# Editing an antibody Fv against ribosomal protein uL6

The target was large ribosomal subunit protein uL6: MAYKASSIIRGMIEGVTNGFIKELNIVGVGYKAAVAGKNLNLALGFSHPVNLPIPTGITVETPKPTIIIIKGIDKEQVGQFAALIRSYKMPEPYLGKGILYKDEKIIRKAGKAAGK

The starting Fv, numbered sequentially along each chain, was: VH: QVQLVQSGAEVKKPGASVKVSCKASGYSITKATISWVRQAPGQGIEWMGWIKPLIGIANYAQKVQGRVTMTTDRSTSTAYMDLRSLRSDDTAVYYCARMLPEPDPEYDEEGGFDVWGQGTTVTVSS VL: DVVMTQSPLSLPVTLGQPASISCRSSQSLVHSNGNTYLNWFQQRPGQSPRRLIYKASNRDSGVPDRFSGSGSGTDFTLKISRVEAEDVGFYYCMQDLQLPYTFGGGTKVEIK

Co-folded model of the target and the binder:
Amino acid sequence: MAYKASSIIRGMIEGVTNGFIKELNIVGVGYKAAVAGKNLNLALGFSHPVNLPIPTGITVETPKPTIIIIKGIDKEQVGQFAALIRSYKMPEPYLGKGILYKDEKIIRKAGKAAGK
Amino acid sequence: QVQLVQSGAEVKKPGASVKVSCKASGYSITKATISWVRQAPGQGIEWMGWIKPLIGIANYAQKVQGRVTMTTDRSTSTAYMDLRSLRSDDTAVYYCARMLPEPDPEYDEEGGFDVWGQGTTVTVSS
Amino acid sequence: DVVMTQSPLSLPVTLGQPASISCRSSQSLVHSNGNTYLNWFQQRPGQSPRRLIYKASNRDSGVPDRFSGSGSGTDFTLKISRVEAEDVGFYYCMQDLQLPYTFGGGTKVEIK
Repeated sequence: MAYKASSIIRGMIEGVTNGFIKELNIVGVGYKAAVAGKNLNLALGFSHPVNLPIPTGITVETPKPTIIIIKGIDKEQVGQFAALIRSYKMPEPYLGKGILYKDEKIIRKAGKAAGK
Repeated sequence: QVQLVQSGAEVKKPGASVKVSCKASGYSITKATISWVRQAPGQGIEWMGWIKPLIGIANYAQKVQGRVTMTTDRSTSTAYMDLRSLRSDDTAVYYCARMLPEPDPEYDEEGGFDVWGQGTTVTVSS
Repeated sequence: DVVMTQSPLSLPVTLGQPASISCRSSQSLVHSNGNTYLNWFQQRPGQSPRRLIYKASNRDSGVPDRFSGSGSGTDFTLKISRVEAEDVGFYYCMQDLQLPYTFGGGTKVEIK
């Protein structure tokens, strides 16, 4: 199919709204993310992968296993979903492991990561 | 003022279902997480799960997984907890409680249970 | 799961005297951001719980200054400097660092 449906869908989204985007980066050996159907799967070193349903109104892309792009027309909805994803593996201060916002600065101190 | 007002007491038989409502007022329900907990007679407090109303995602405690559904209706500012296949050990007072996110996105922390509903007594007996 | 252990289970107190309640967690409650995710709740007879203390030592709005929280890592204390009649009821610690959120077993405070 020439121009694939993604080009038409992208144009429609941009034509309706400017859209809101959050980008998350995953740091850590073996940590990865993938979109599977209507779910976002996270491998974060737990005994089982985390499987999150993608909310209505949200589009998620994983251009690399370490990059999660979250898009939607509601800024607060995009923000809350991004915050939930990050909460599964908060960044470690001294090793930098975890899920970070693209522009996030890590405070250097002894501490523990938590899955809140 | 911020309030969580719950539906009234329920008496149920084993195998039935119960749906408890929690109406939020004084804030937008989409700004916070709603947790559900329960307290059996003479017992401590057990967390059952939470729902994030804006994104429609819920997380359930393992002990009730498969039997509970948490939902919201944003148009009425109401959260619901539906517990199915009731057993006598589900007899408890059920509470909803609010959890606010912290305003600092770098830390992304929620405030624990700052506002509680008045409780809903659910009695399961044959 | 993080296990929360309170002591004592029952605490008879004399009006005007201090009271102290202990809570221990099976894991550190310190987050990498430096905060400690330990809360204290009061449940008066026949009422829903009320938050007293959040983040280990911060008193919630409207809570009398006779209540204070302290502790580090895994060991926490709620103190009432001078017990009043309205302080009767159950007190619970709770961790909200990681799922599932867990409560201590409670401490019953009563006037002897």

Every structure and binding outcome here was predicted by computation rather than measured.

## 1. VH 57 and VL 30

The first variant combined I to T at VH position 57, in CDR-H2, with V to Y at VL position 30, in CDR-L1. The starting Fv had no reliable placement on the target, so neither old residue had assignable contacts.

The pair was predicted to hurt binding, and the starting Fv remained the working design. The variant's placement was also uncertain, and the two effects could not be separated.

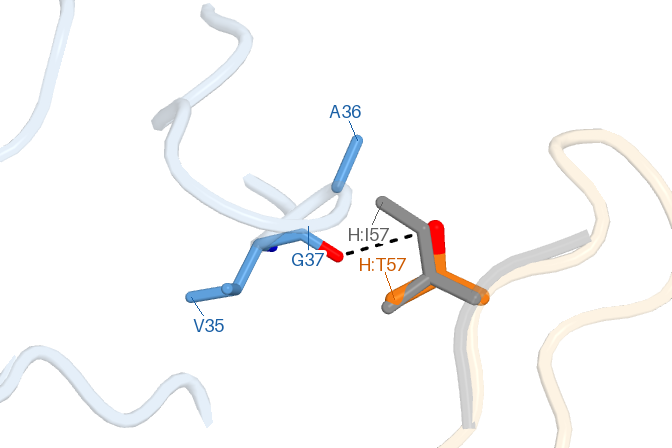
VH I to T at position 57 is overlaid near target V35, A36 and G37, with the old side chain gray, the new one orange and target residues blue. Only one of the repeated predictions is pictured each time, with dashes for its possible hydrogen bonds; the text follows the consensus of the predictions, so the two can differ.

## 2. VH 54

L to K at VH position 54 put a positive charge in place of a CDR-H2 leucine with unknown partners.

Against the working design, this variant lost on predicted affinity and was dropped. No dependable pose emerged to explain why.

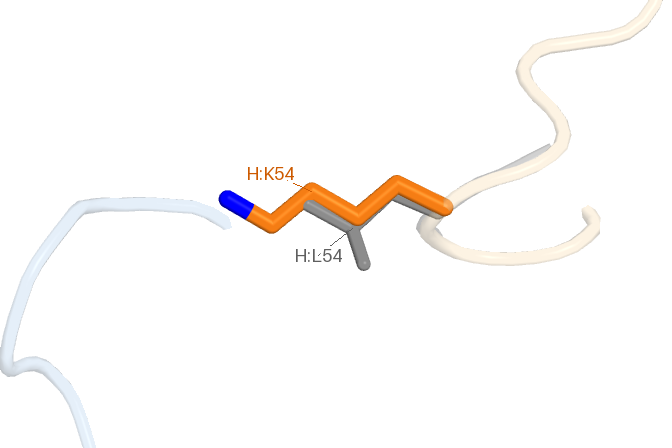
VH L to K at position 54 is overlaid, with no target residue close enough to draw.

## 3. VH 50

W to V at VH position 50 exchanged a broad CDR-H2 ring, its contacts unresolved, for a small branched side chain.

Following this edit, the modelled complex showed impaired binding, so tryptophan stayed. Lost nonpolar surface may have mattered, but the pose was too uncertain to tell.

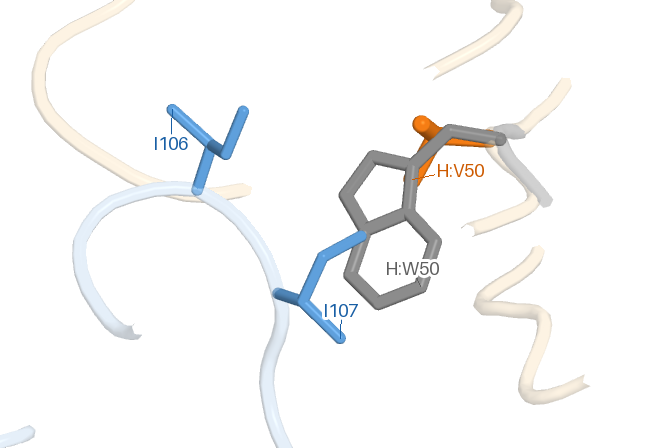
VH W to V at position 50 is overlaid near target I106 and I107.

## 4. VH 54 and VH 55

L to F at VH position 54 came with I to V at VH position 55, enlarging one CDR-H2 side chain and shortening its neighbor. Neither had established contacts.

Predicted affinity after these edits stood below that of the working design. With no trustworthy pose, neither edit could be singled out, and both were discarded.

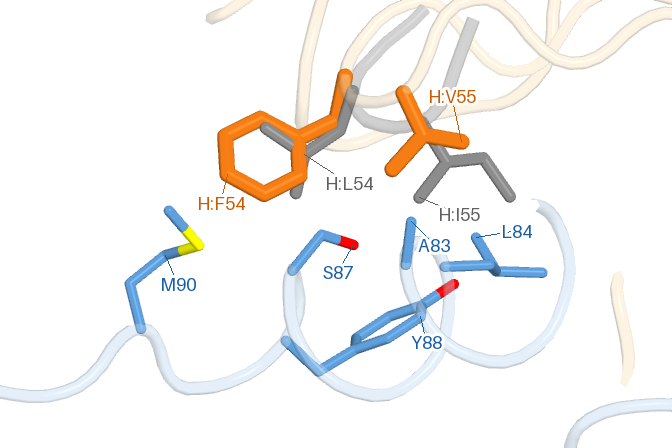
VH L to F at position 54 and I to V at position 55 are overlaid near target A83, L84, S87, Y88 and M90.

## 5. VL 99

L to Y at VL position 99 brought an aromatic ring and a hydroxyl into CDR-L3, where the leucine's contacts were undetermined.

The prediction for this edit on the target was a probable impairment, and leucine was retained. The variant's placement remained too doubtful to suggest a cause.

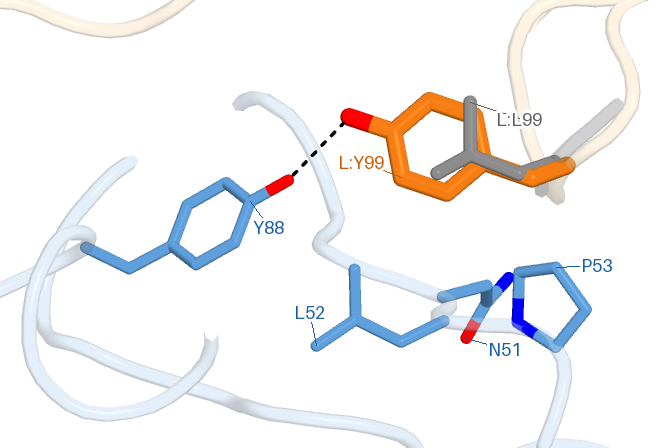
VL L to Y at position 99 is overlaid near target N51, L52, P53 and Y88.

## 6. VL 33

N to W at VL position 33 replaced a small CDR-L1 amide, with no identifiable partner, by a bulky ring.

This edit hurt computed binding and was set aside. Again, there was no credible interface to interpret.

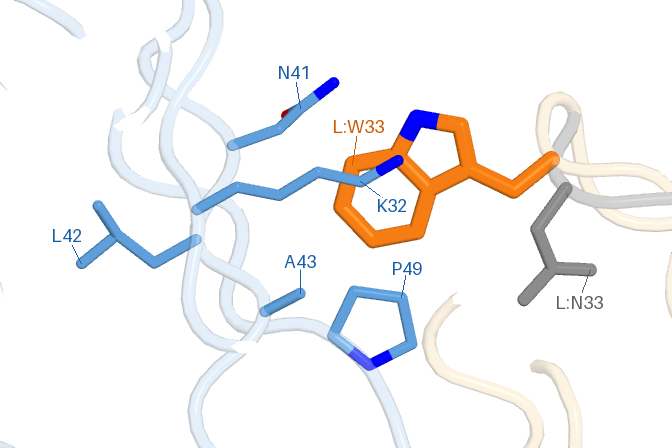
VL N to W at position 33 is overlaid near target K32, N41, L42, A43 and P49.

## 7. VH 31

K to I at VH position 31 removed a positive charge from CDR-H1. What the lysine touched was unresolved.

The isoleucine variant lost to the working design on predicted affinity, so lysine stayed. The charge may have been useful, although this variant gave no reliable pose to show how.

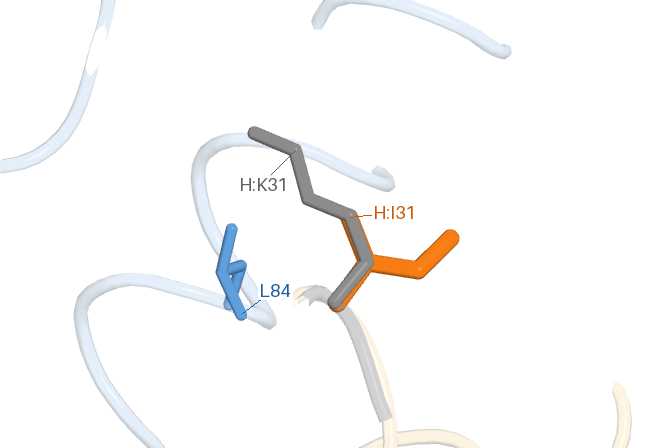
VH K to I at position 31 is overlaid near target L84.

## 8. VL 37

Y to W at VL position 37 enlarged an aromatic residue in CDR-L1 and removed its hydroxyl. The tyrosine had no assignable contacts.

Following this edit, the complex showed improved binding in the prediction, and the variant became the working design. The Fv now had a credible pose, with CDR-H2 against a target helix, yet VL W37 itself made no consistent contact with the target. Its benefit may have been indirect, perhaps through support of neighboring loops.

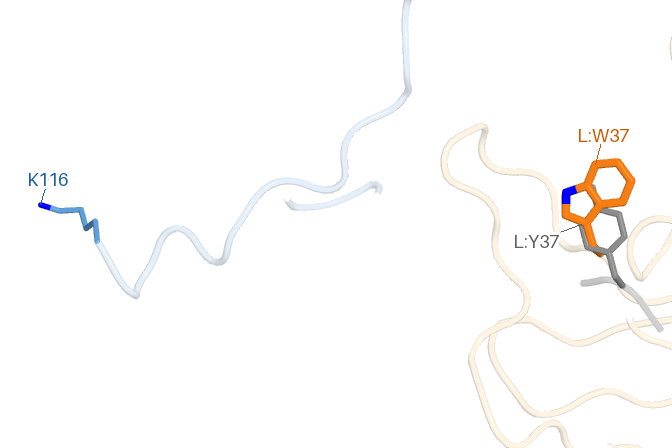
VL Y to W at position 37 is shown with target K116.

## 9. VH 57 and VL 34

I to P at VH position 57 was paired with G to D at VL position 34. VH I57 had rested on a nonpolar patch formed by target P55, F81 and L84, while VL G34, in CDR-L1, had no lasting target contact.

Predicted affinity fell far below that of the working design, and the pair was rejected. The pose became unreliable. Proline could have distorted CDR-H2, or aspartate could have strained a turn suited to glycine, but this variant did not distinguish the two.

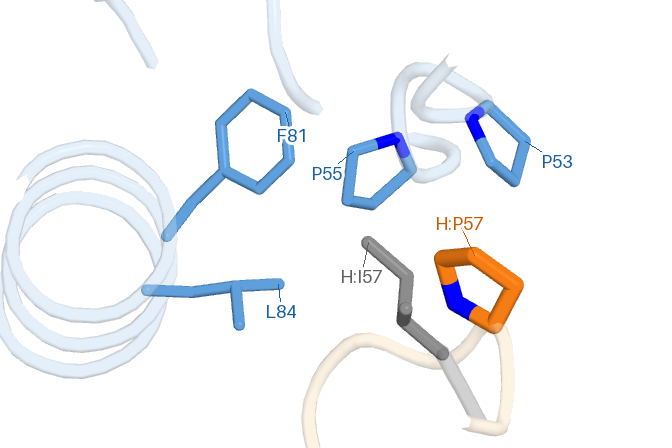
VH I to P at position 57 is overlaid near target P53, P55, F81 and L84.

## 10. VL 32

S to V at VL position 32 altered a CDR-L1 serine that had hydrogen-bonded to the backbone of target P91 and leaned against target P93.

The computed verdict was a large impairment, so serine stayed. The variant could not be placed with confidence. Valine lacked the hydroxyl for that hydrogen bond, and its branching close to the backbone may have fitted poorly beside the target loop.

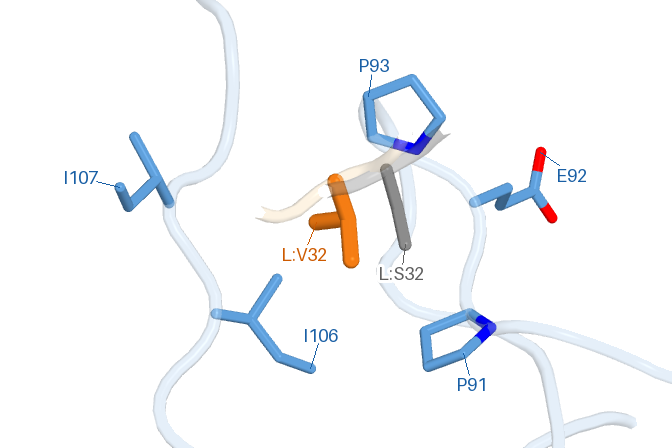
VL S to V at position 32 is shown with target P91, E92, P93, I106 and I107.

## 11. VH 55 and VL 32

I to Y at VH position 55 accompanied S to G at VL position 32. VH I55 had nestled among target P55, Q80, F81 and L84, while VL S32 had engaged target P91 and P93.

Together the edits were predicted to hurt binding severely, and neither was kept. No dependable pose remained. Tyrosine may have crowded the nonpolar patch, and glycine gave up the serine hydroxyl, so either could have contributed.

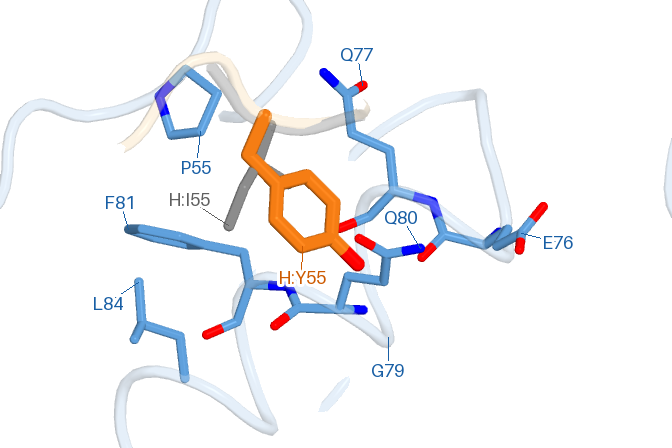
VH I to Y at position 55 is overlaid near target residues including P55, Q80, F81 and L84.

## 12. VH 55

I to L at VH position 55 preserved size and nonpolar character but moved the branch one carbon outward. The isoleucine had touched target P55, Q80, F81 and L84.

Against the working design, the leucine variant won on predicted affinity and took its place. VH L55 met the same target residues, while the pose shifted and a salt bridge between VH D108 and target R86 was lost. The contacts alone did not explain the gain, though leucine's shape may have fitted the patch more comfortably.

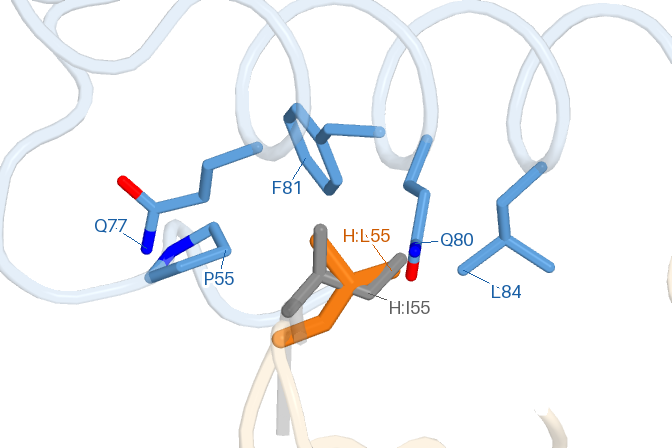
VH I to L at position 55 is shown with target P55, Q77, Q80, F81 and L84.

## 13. VH 55

L to V at VH position 55 shortened the side chain lying against target P55, Q80, F81 and L84.

Following this edit, the modelled complex showed greatly impaired binding, and leucine was retained. The placement became uncertain. Valine probably could not reach far enough into a patch that both isoleucine and leucine had covered.

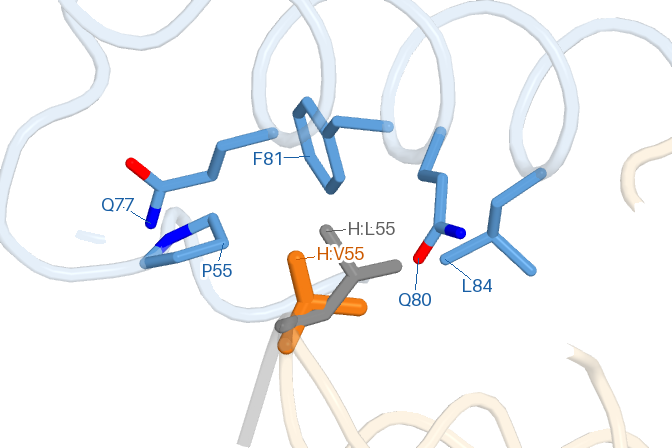
VH L to V at position 55 is shown with target P55, Q77, Q80, F81 and L84.

## 14. VH 54

L to F at VH position 54 was now made alone. The leucine had lain along target E76, Q77 and Q80, with its backbone hydrogen-bonded to Q77.

Expected affinity stood far below that of the working design, which was unchanged. No reliable pose was found. Polar side chains such as glutamate and glutamine offered carbon stems for packing, and leucine may have fitted these better than a rigid ring did.

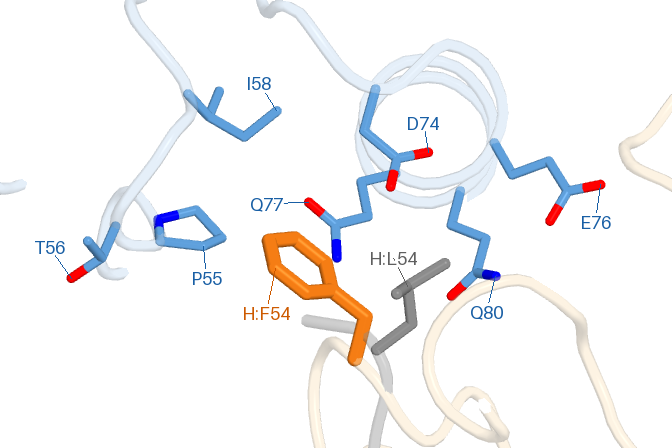
VH L to F at position 54 is shown with target residues including P55, I58, E76, Q77 and Q80.

## 15. VH 101 and VL 32

P to I at VH position 101, in CDR-H3, was combined with S to W at VL position 32. The proline had made no consistent target contact, and the serine by now only grazed target P91.

The prediction for this pair was a probable improvement, and both edits entered the working design. VH I101 reached target Q80, and VL W32 lay against target P91 and P93. The pose shifted, adding a salt bridge from VH D104 to target K75 and contact between VH Y107 and target Q80.

Tryptophan's flat face plausibly suited the proline rings in a way valine could not. Because CDR-H3 gained contacts too, neither edit could take the credit alone.

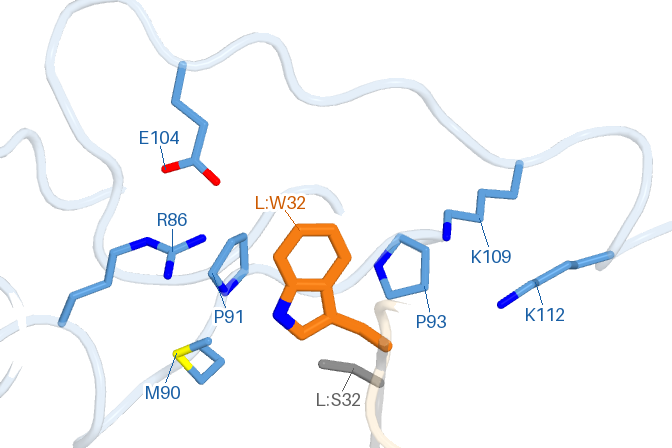
VL S to W at position 32 is shown with target residues including R86, M90, P91, P93 and K109.

## 16. VH 54 and VH 107

L to F at VH position 54 was joined by Y to S at VH position 107, in CDR-H3. The leucine had contacted target E76, Q77 and Q80, and the tyrosine had covered target E76, G79 and Q80.

These edits sharply hurt predicted binding and were discarded. In a different pose, VH F54 touched target P55, I58, Q77 and Q80, without the backbone hydrogen bond, and VH S107 had no stable partner. Losing the tyrosine ring may have contributed, but phenylalanine alone had already been costly in variant 14.

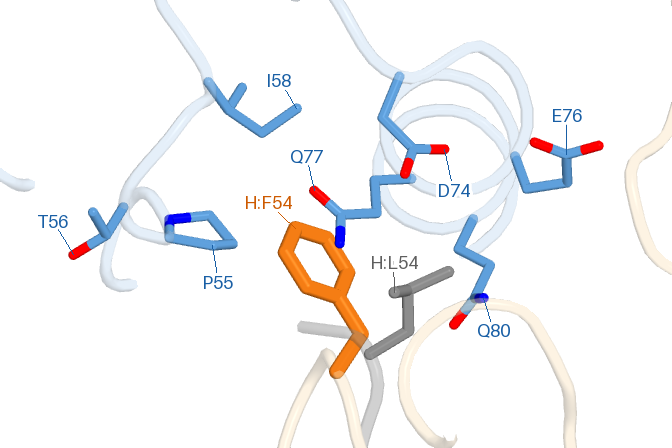
VH L to F at position 54 is shown with target P55, T56, I58, D74, E76, Q77 and Q80.

## 17. VH 54

L to N at VH position 54 substituted a polar amide of similar size for the leucine beside target E76, Q77 and Q80.

Against the working design, this variant lost heavily on predicted affinity, and leucine stayed. The pose was no longer dependable. The result suggested that this position needed nonpolar packing despite its polar surroundings.

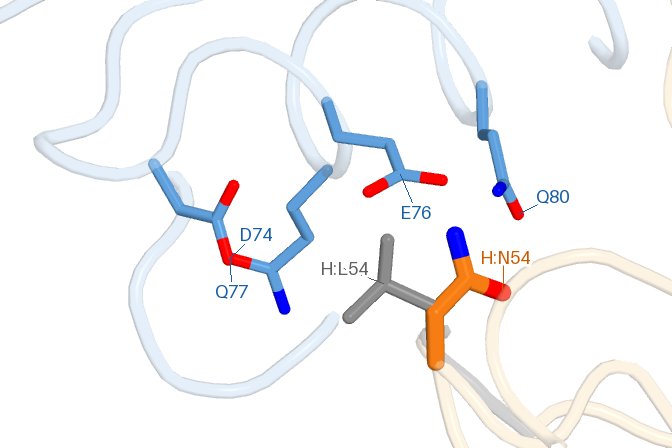
VH L to N at position 54 is overlaid near target D74, E76, Q77 and Q80.

## The final design and what the predictions favored

Variant 15 was the best overall, with predicted binding far better than that of the starting Fv. It carried I to L at position 55 and P to I at position 101 in VH, and S to W at position 32 and Y to W at position 37 in VL.

Its sequence was: VH: QVQLVQSGAEVKKPGASVKVSCKASGYSITKATISWVRQAPGQGIEWMGWIKPLLGIANYAQKVQGRVTMTTDRSTSTAYMDLRSLRSDDTAVYYCARMLIEPDPEYDEEGGFDVWGQGTTVTVSS VL: DVVMTQSPLSLPVTLGQPASISCRSSQSLVHWNGNTWLNWFQQRPGQSPRRLIYKASNRDSGVPDRFSGSGSGTDFTLKISRVEAEDVGFYYCMQDLQLPYTFGGGTKVEIK

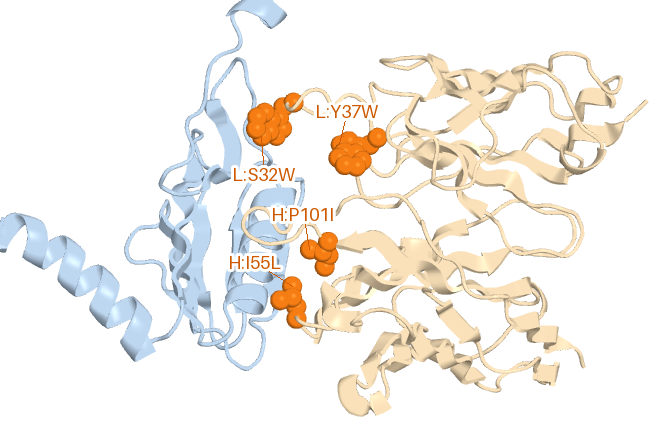
The whole final complex is shown with the target pale blue, the binder pale orange and side chains that differ from the start as orange spheres.

The predictions favored a nonpolar CDR-H2 closely fitted to the target helix. VH L55 and I57 covered target P55, F81 and L84, with VH W50 and K52 also against target L84. Leucine was the best residue tried at VH position 55, and also at VH position 54, where it lay along target E76, Q77 and Q80. The backbones of VH L54 and T30 hydrogen-bonded to target Q77 and Q80, respectively, and VH I101 and Y107 added packing around Q80.

Complementary charges bordered this center. VH K31 paired with target E76, VH D104 with target K75, and VH D108, its salt bridge present again, with target R86. In VL, the favored design had tryptophan at position 32 against target P91 and P93, although that edit was never tested alone, and tryptophan at position 37 in an apparently indirect role.

The predictions argued against aromatic, polar or positively charged replacements at VH position 54, and against valine at VH position 55 or VL position 32. Tyrosine at VH 55, proline at VH 57 and serine at VH 107 were disfavored only in paired edits. Above all, the models favored medium-sized aliphatic side chains of suitable reach and shape at the center, with aromatic packing and matched charges around them.